The target is 6-pyruvoyl-tetrahydropterin synthase, an enzyme from the Methanopyri archaea.

Target sequence: MPRVYLDGRELGLRFSACHVIPGHGKCGRLHGHTYHVSVELLGERTEPHGFVYDFDELKSTVRELIKPLDHRVLLPTESELFEIEESGNEITVRLSDGKRYVFPREDVVLIPTRSLSAEDLAEYLADELERRLAGDNLKELRVRVDEGWGQGAEVVRRLD

The starting binder is a helical miniprotein of 91 residues: SNENFVKYSNEEKEAILEEVYDMQDAVEDGELSEAQRKAIAASAAKVLDRIVKDEALKQYYKDEAVQGIMSGKKSAQLDILELIARLIIEN

Folding the sequences together gives this model.
Amino acid sequence: MPRVYLDGRELGLRFSACHVIPGHGKCGRLHGHTYHVSVELLGERTEPHGFVYDFDELKSTVRELIKPLDHRVLLPTESELFEIEESGNEITVRLSDGKRYVFPREDVVLIPTRSLSAEDLAEYLADELERRLAGDNLKELRVRVDEGWGQGAEVVRRLD
Amino acid sequence: SNENFVKYSNEEKEAILEEVYDMQDAVEDGELSEAQRKAIAASAAKVLDRIVKDEALKQYYKDEAVQGIMSGKKSAQLDILELIARLIIEN
């Protein structure tokens, strides 16, 4: 059973975003990363071309998913450490350590995670890809989120 | 290491890769005009000037890049830009 893949760094499947992880050293300050997203699919070959999944379709799906995250502030809606209030065209964030941020609404993307670690982003992207990928031939989805060179997180999902 | 290529730190590679990524994004976003193809071909050639040391190999890659990008075929344009990204990553 073939495994097909997209290498996010070679293909430019990336987004630059900033976040804060309260109480975690330097990451407790607002800062940014460029994330690269790599994807693998395990599945049976389909007719008429014998593809597990069309590469152009997979690339487009990943790009559509990550493009809204690019050049944004990411905030975790499921965090007990973040109090997020939307008012008018602004989003006010209060952290458990007493810090306060105010962002234009358009600069922010709310992510339904408990934090914004590489692990949380990989989980989020895997959830979104699982909903978007169609095919009863697919058995497994792997999503890797690289947070710079040589480090990142990978999530594996069963699709069958 | 490969003596035909300039050695960059990972931080320097990231900066150069962002230039290549911007070109990939432009190709992915829609069909390029002739003016856009010329601009991207020129930018790709400049990246190759910065990453390839050997003059014969440099000219070879630059000629291939111009030909591929000016072809008007998205697949050929992306193939060239992906090759350039791989050259940066691997060297």

The site on the target includes a loop tryptophan, W149, the stretch from R9 to G12, the strand residues R14 and H36, and a helix bearing K59 and R63. The binder meets this surface with its first and fourth helices.

All structures and binding effects here come from computer predictions, not laboratory measurements. Each candidate makes one swap in the working design, meaning the best binder so far.

The binder's E28, on helix 1, lies against the target's R63 and forms a salt bridge with it. Is E28F predicted to strengthen or weaken binding?

Prediction: It strengthens binding, and E28F enters the working design. The phenylalanine rests on both K59 and R63 of the target. Lysine and arginine have hydrocarbon stems beneath their charged tips, and covering those stems probably repays the lost salt bridge.

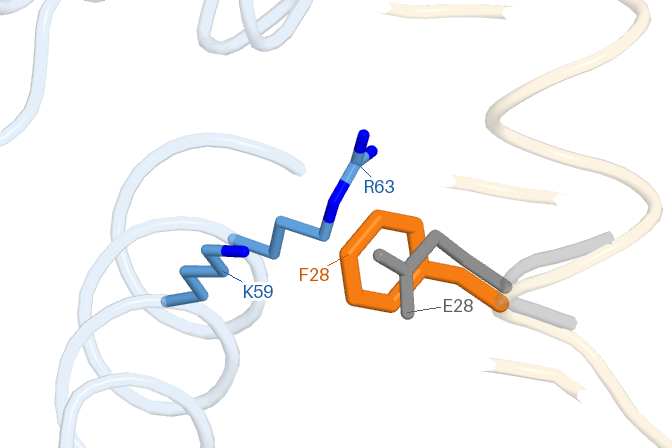
E28F beside the target's K59 and R63, with the old side chain in gray, the new one in orange and target residues in blue. The close-ups each come from a single predicted structure, whose polar contacts are dashed; the text follows the consensus of the predictions, so the two can differ.

Y21, on the binder's first helix, touches the target's R9, G12, R14 and H36, and hydrogen bonds to H36 and the R9 backbone. Is Y21D worse at binding than the working design?

Prediction: Yes, far worse. The binder can no longer be placed reliably on the target. Aspartate is probably too short to reach the tyrosine's partners, and it has no ring to fill the space between them.

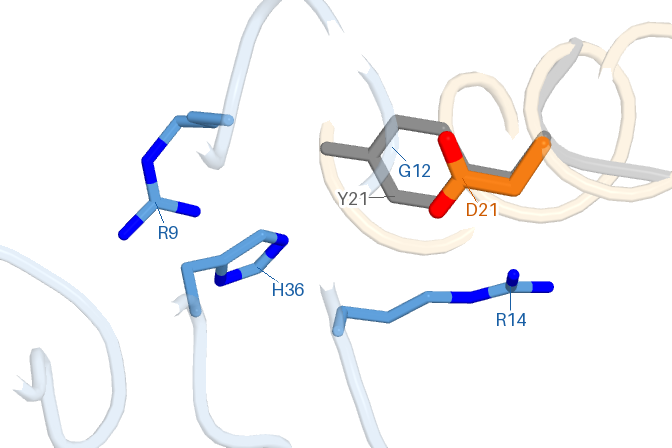
Y21D laid onto the earlier design's pose, with the target's R9, G12, R14 and H36.

One turn earlier, the binder's E18 forms a salt bridge with the target's R14. With E18L, is binding tightened or loosened?

Prediction: Greatly loosened, by the look of it, and no convincing complex emerges. Leucine cannot pair with arginine's charge, which suggests that this salt bridge is an important one.

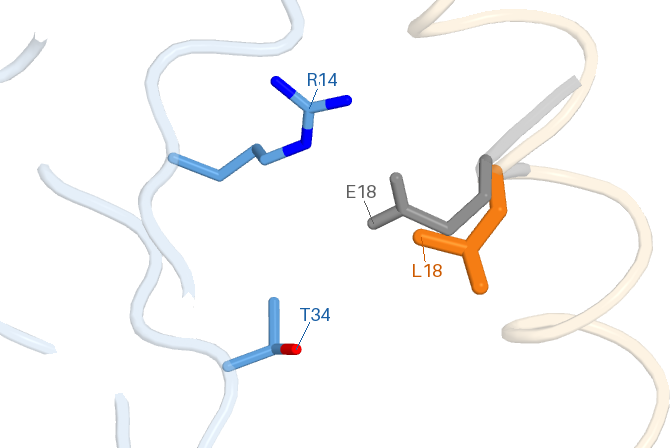
E18L near the target's R14 and T34.

On helix 4, the binder's I89 nestles against the target's R9, E10 and W149. Would I89W make a stronger or weaker binder?

Prediction: Much weaker, with no dependable bound arrangement. Tryptophan's double ring may simply be too large for the space that isoleucine occupies.

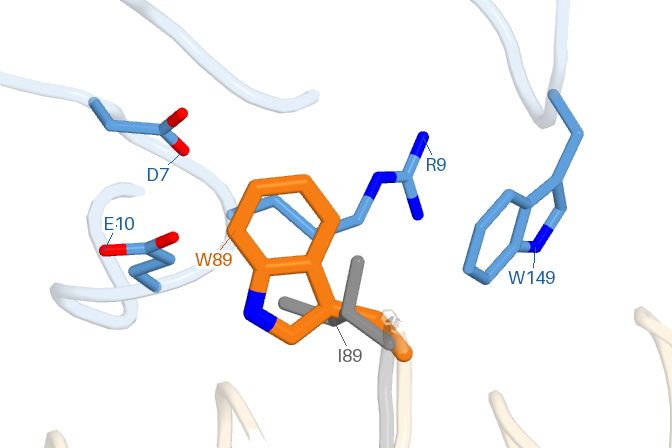
I89W overlaid on the earlier design's pose, with the target's D7, R9, E10 and W149.

The binder's N10, early in helix 1, leans on the target's W149. What is the verdict on N10W: tighter, looser or the same?

Prediction: Looser. The new tryptophan still touches the target's W149, but the binder's K13 no longer does. The larger side chain may be disturbing its neighbor's fit.

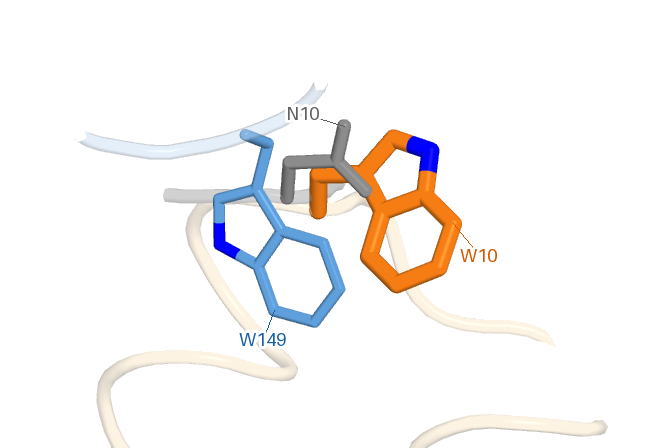
N10W next to the target's W149.

Back at the binder's Y21, the ring contacts the target's R9, G12, R14 and H36. Could Y21H boost affinity?

Prediction: No, it likely reduces affinity sharply, and the binder's position becomes uncertain. Histidine is aromatic and can form hydrogen bonds, but it probably cannot reach as far as the tyrosine hydroxyl.

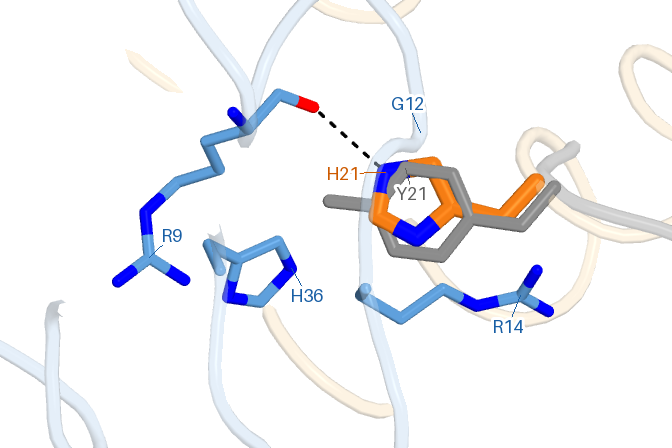
Y21H among the target's R9, G12, R14 and H36.

L17 is another residue on the binder's first helix that sits against the target's W149. Should we expect L17M to strengthen or weaken binding?

Prediction: It weakens binding. Methionine leaves W149 and only grazes the target's R9. The binder's K13 also loses touch with W149, and its Y21 stops resting on R9. Leucine's branched shape may support this cluster better than a flexible chain does.

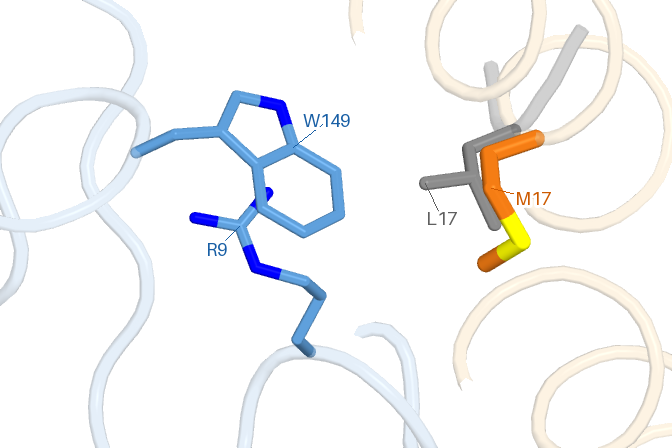
L17M with the target's R9 and W149.

The swap L17D puts an acid in place of that same leucine beside the target's W149. Does this candidate bind worse than the working design?

Prediction: Yes, by a wide margin, and no clear docking position remains. Replacing a greasy contact with a charge that prefers water is the likely cost.

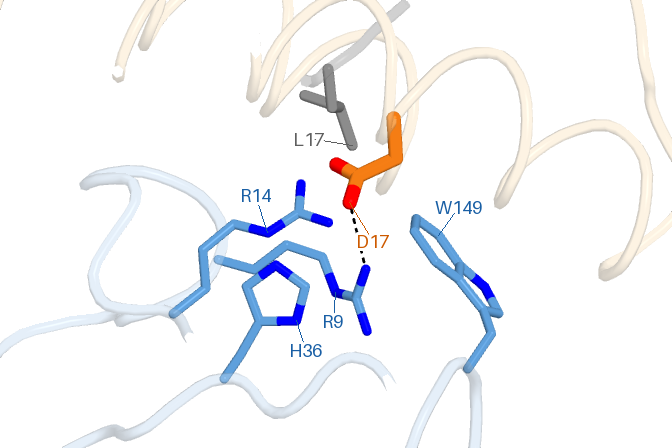
L17D with the target's R9, R14, H36 and W149.

The binder's F28 covers the target's K59 and R63, and F28Y adds a hydroxyl to its ring. Does that tighten or loosen binding?

Prediction: Seemingly neither, so F28 stays. Tyrosine keeps the contact with the target's R63, though not with K59. An aromatic ring against R63 may be the main thing this position needs.

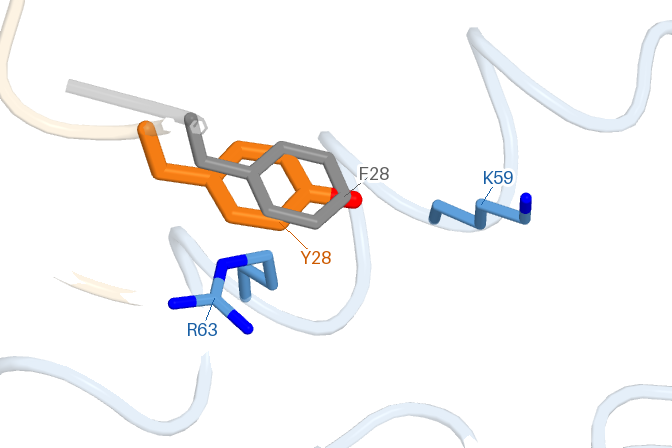
F28Y alongside the target's K59 and R63.

The binder's N2 lies in a loop at the start of the chain and makes no lasting contact with the target. Would you call N2D a stronger or weaker binder?

Prediction: Neither; it is comparable to before, and N2 stays. Aspartate finds no steady partner either, which presumably explains the indifference.

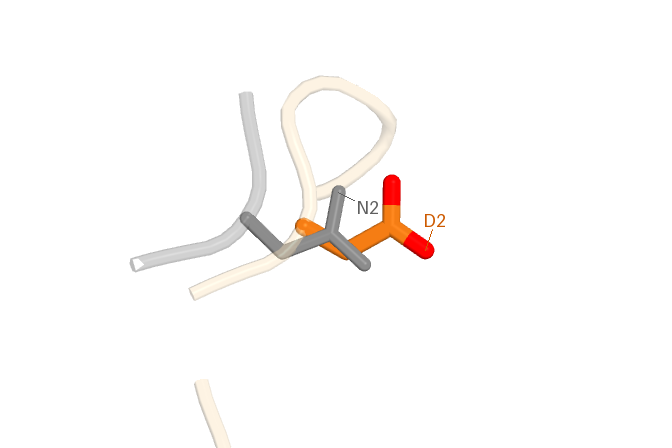
N2D, with no target residue close enough to be drawn.

On helix 1, the binder's E14 both touches the target's W149 and hydrogen bonds to it. Is binding tighter, looser or the same with E14R?

Prediction: Far looser, with no trustworthy placement of the binder. Arginine's side chain cannot accept a hydrogen bond from the tryptophan's ring NH, and its positive charge is probably unwelcome at this arginine-rich site.

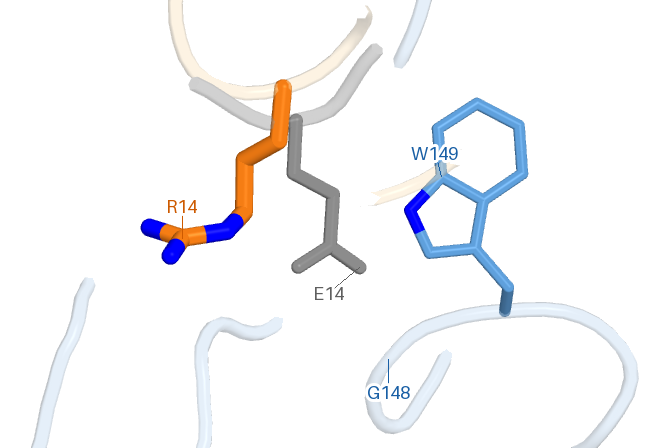
E14R near the target's G148 and W149.

The swap E18K reverses the charge of the binder glutamate that pairs with the target's R14. Could it improve affinity?

Prediction: No, it likely lowers affinity. Lysine makes no stable target contact, and the binder's D22 and E82 lose their salt bridges to the target's R14 and K59. The binder's Y21 also stops leaning on R9, while its E82 ends up near the target's like-charged E10. Both swaps at position 18 point to a need for an acid, though the contacts do not explain why lysine costs less than leucine.

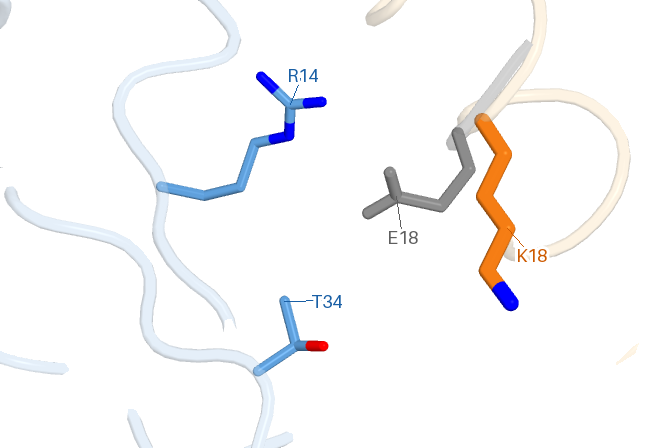
E18K with the target's R14 and T34.

The swap E14D shortens by one carbon the binder acid that hydrogen bonds to the target's W149. Is it expected to strengthen or weaken binding?

Prediction: It strengthens binding, and E14D joins E28F in the working design. Aspartate keeps both the hydrogen bond and the packing, so the contacts alone do not explain the gain. A shorter side chain may give up less freedom on binding.

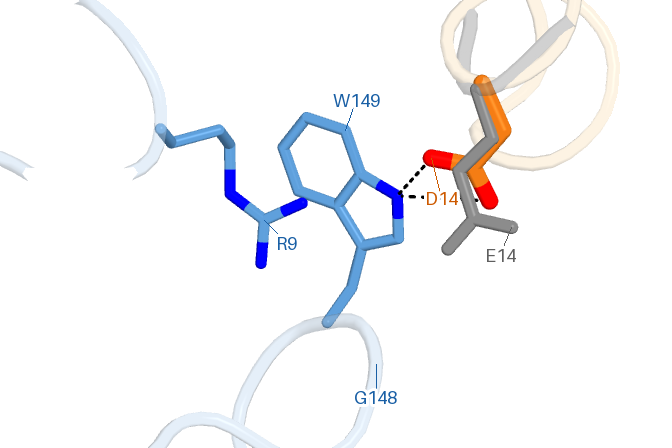
E14D beside the target's R9, G148 and W149.

The binder's D14 now holds that hydrogen bond to the target's W149. Is D14M a poorer binder than the working design?

Prediction: Yes, much poorer, and the complex is no longer well defined. Methionine could in principle lie against a tryptophan, but that apparently cannot replace a charged hydrogen bond acceptor.

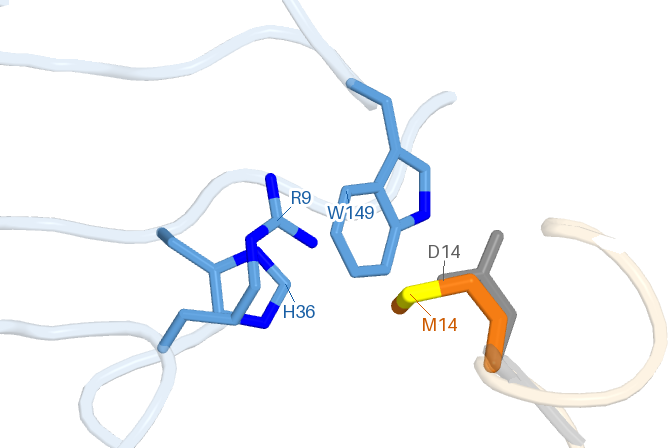
D14M superimposed on the earlier design's pose, with the target's R9, H36 and W149.

The binder's Q24, on helix 1, hydrogen bonds to the target backbone at E10 and G12. With Q24W, does binding tighten or loosen?

Prediction: Apparently neither, so Q24 stays. Tryptophan trades those bonds for contact with the target's K59 and R63. Meanwhile, the binder's Y21 loses its packing against the target's H36, and its D29 loses a salt bridge to the target's K67. The gains and losses may cancel.

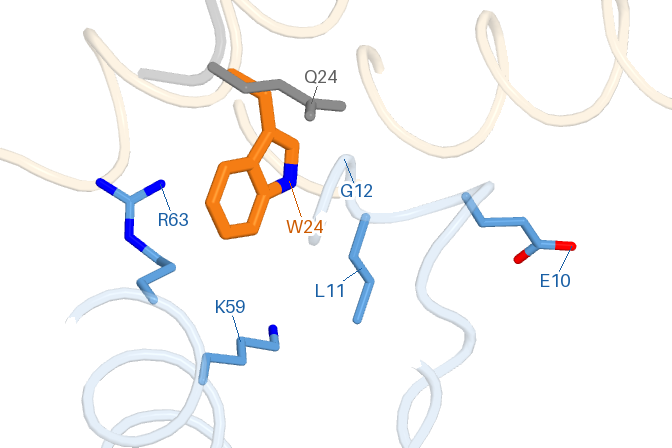
Q24W with the target's E10, L11, G12, K59 and R63.

The binder's Y21 still spans the target's R9, G12, R14 and H36. Would Y21H give a stronger or weaker binder on top of E28F+E14D?

Prediction: Much weaker, again without a reliable bound position. The improvement at position 14 does not seem to make the tyrosine any more dispensable.

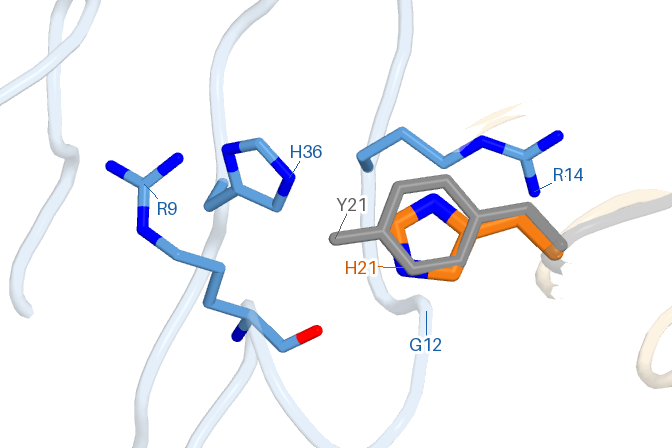
Y21H laid onto the earlier design's pose, with the target's R9, G12, R14 and H36.

The swap D14N turns the binder aspartate that touches and hydrogen bonds to the target's W149 into a neutral amide of similar size. What is the verdict: tighter, looser or the same?

Prediction: Far looser, even though asparagine keeps both interactions. Elsewhere, the binder's Y21 and F28 stop resting on the target's R9 and K59, and its D22 loses the salt bridge to the target's R14. Taken with the arginine and methionine results, this suggests that the negative charge itself matters, perhaps because the target's R9 is nearby.

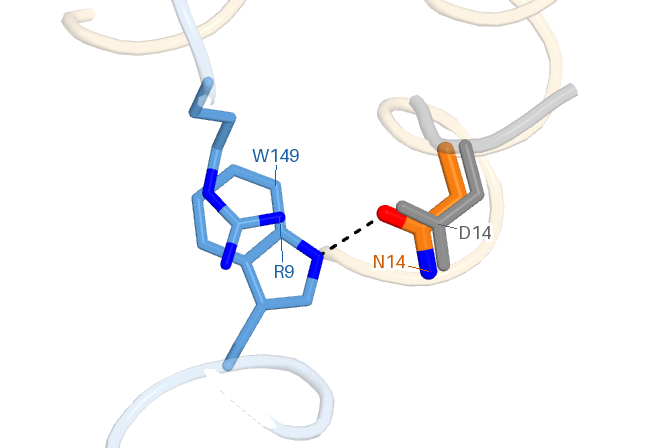
D14N next to the target's R9 and W149.

On helix 4, the binder's E82 touches the target's L11 and forms a salt bridge with its K59. Could E82Y boost affinity?

Prediction: Yes, it likely does, and E82Y is kept. Tyrosine stays against L11, although the K59 bridge disappears, as does the one from the binder's D29 to the target's K67. A ring probably suits the greasy leucine better, and it removes a negative charge from the neighborhood of the target's E10.

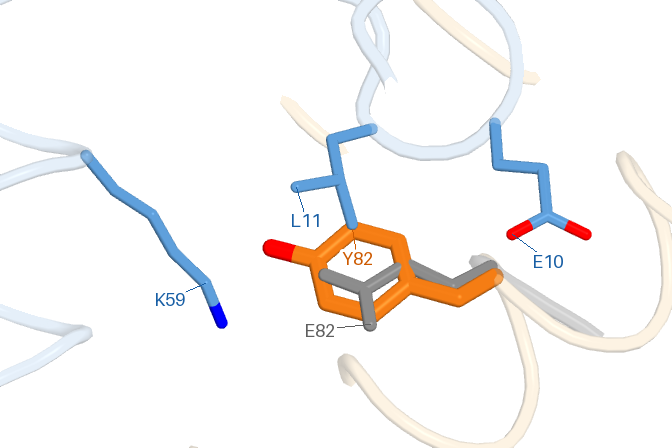
E82Y with the target's E10, L11 and K59.

The best design overall is E14D+E28F+E82Y, which has a confidently modelled interface and is predicted to bind far better than the start.

Final sequence: SNENFVKYSNEEKDAILEEVYDMQDAVFDGELSEAQRKAIAASAAKVLDRIVKDEALKQYYKDEAVQGIMSGKKSAQLDILYLIARLIIEN

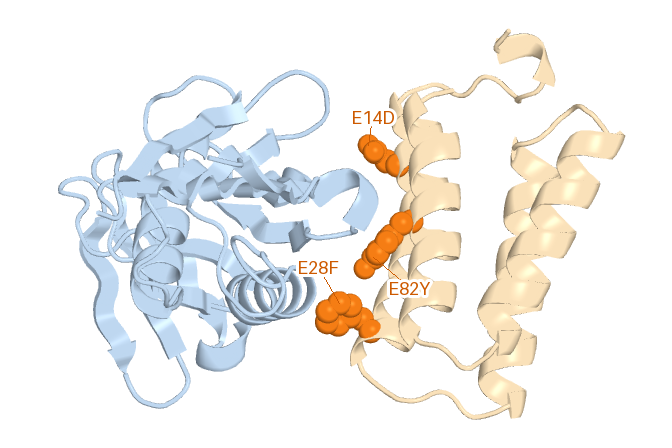
The whole final complex, with the target in pale blue, the binder in pale orange and the side chains changed by E14D+E28F+E82Y as orange spheres.

So what does this target want from a binder? The predictions favor a first helix with tyrosine at 21, reaching the target's H36 and R9 backbone. They also favor an acid at 14, preferably aspartate, for the target's W149, and glutamate at 18, which joins the binder's D22 and D25 around the target's R14. Aromatic rings do better than the original acids at two binder positions: phenylalanine or tyrosine at 28 against the target's R63, and tyrosine at 82 against its L11.

The binder's I89 is best left alone, as is L17, although the leucine is not among the final design's steady contacts. Positions 2 and 24 each tolerate the one swap tried, without gain. What the predictions discourage is shortening the binder's Y21, removing the negative charge at 14 or 18, and crowding the target's W149 with a tryptophan at binder position 10 or 89.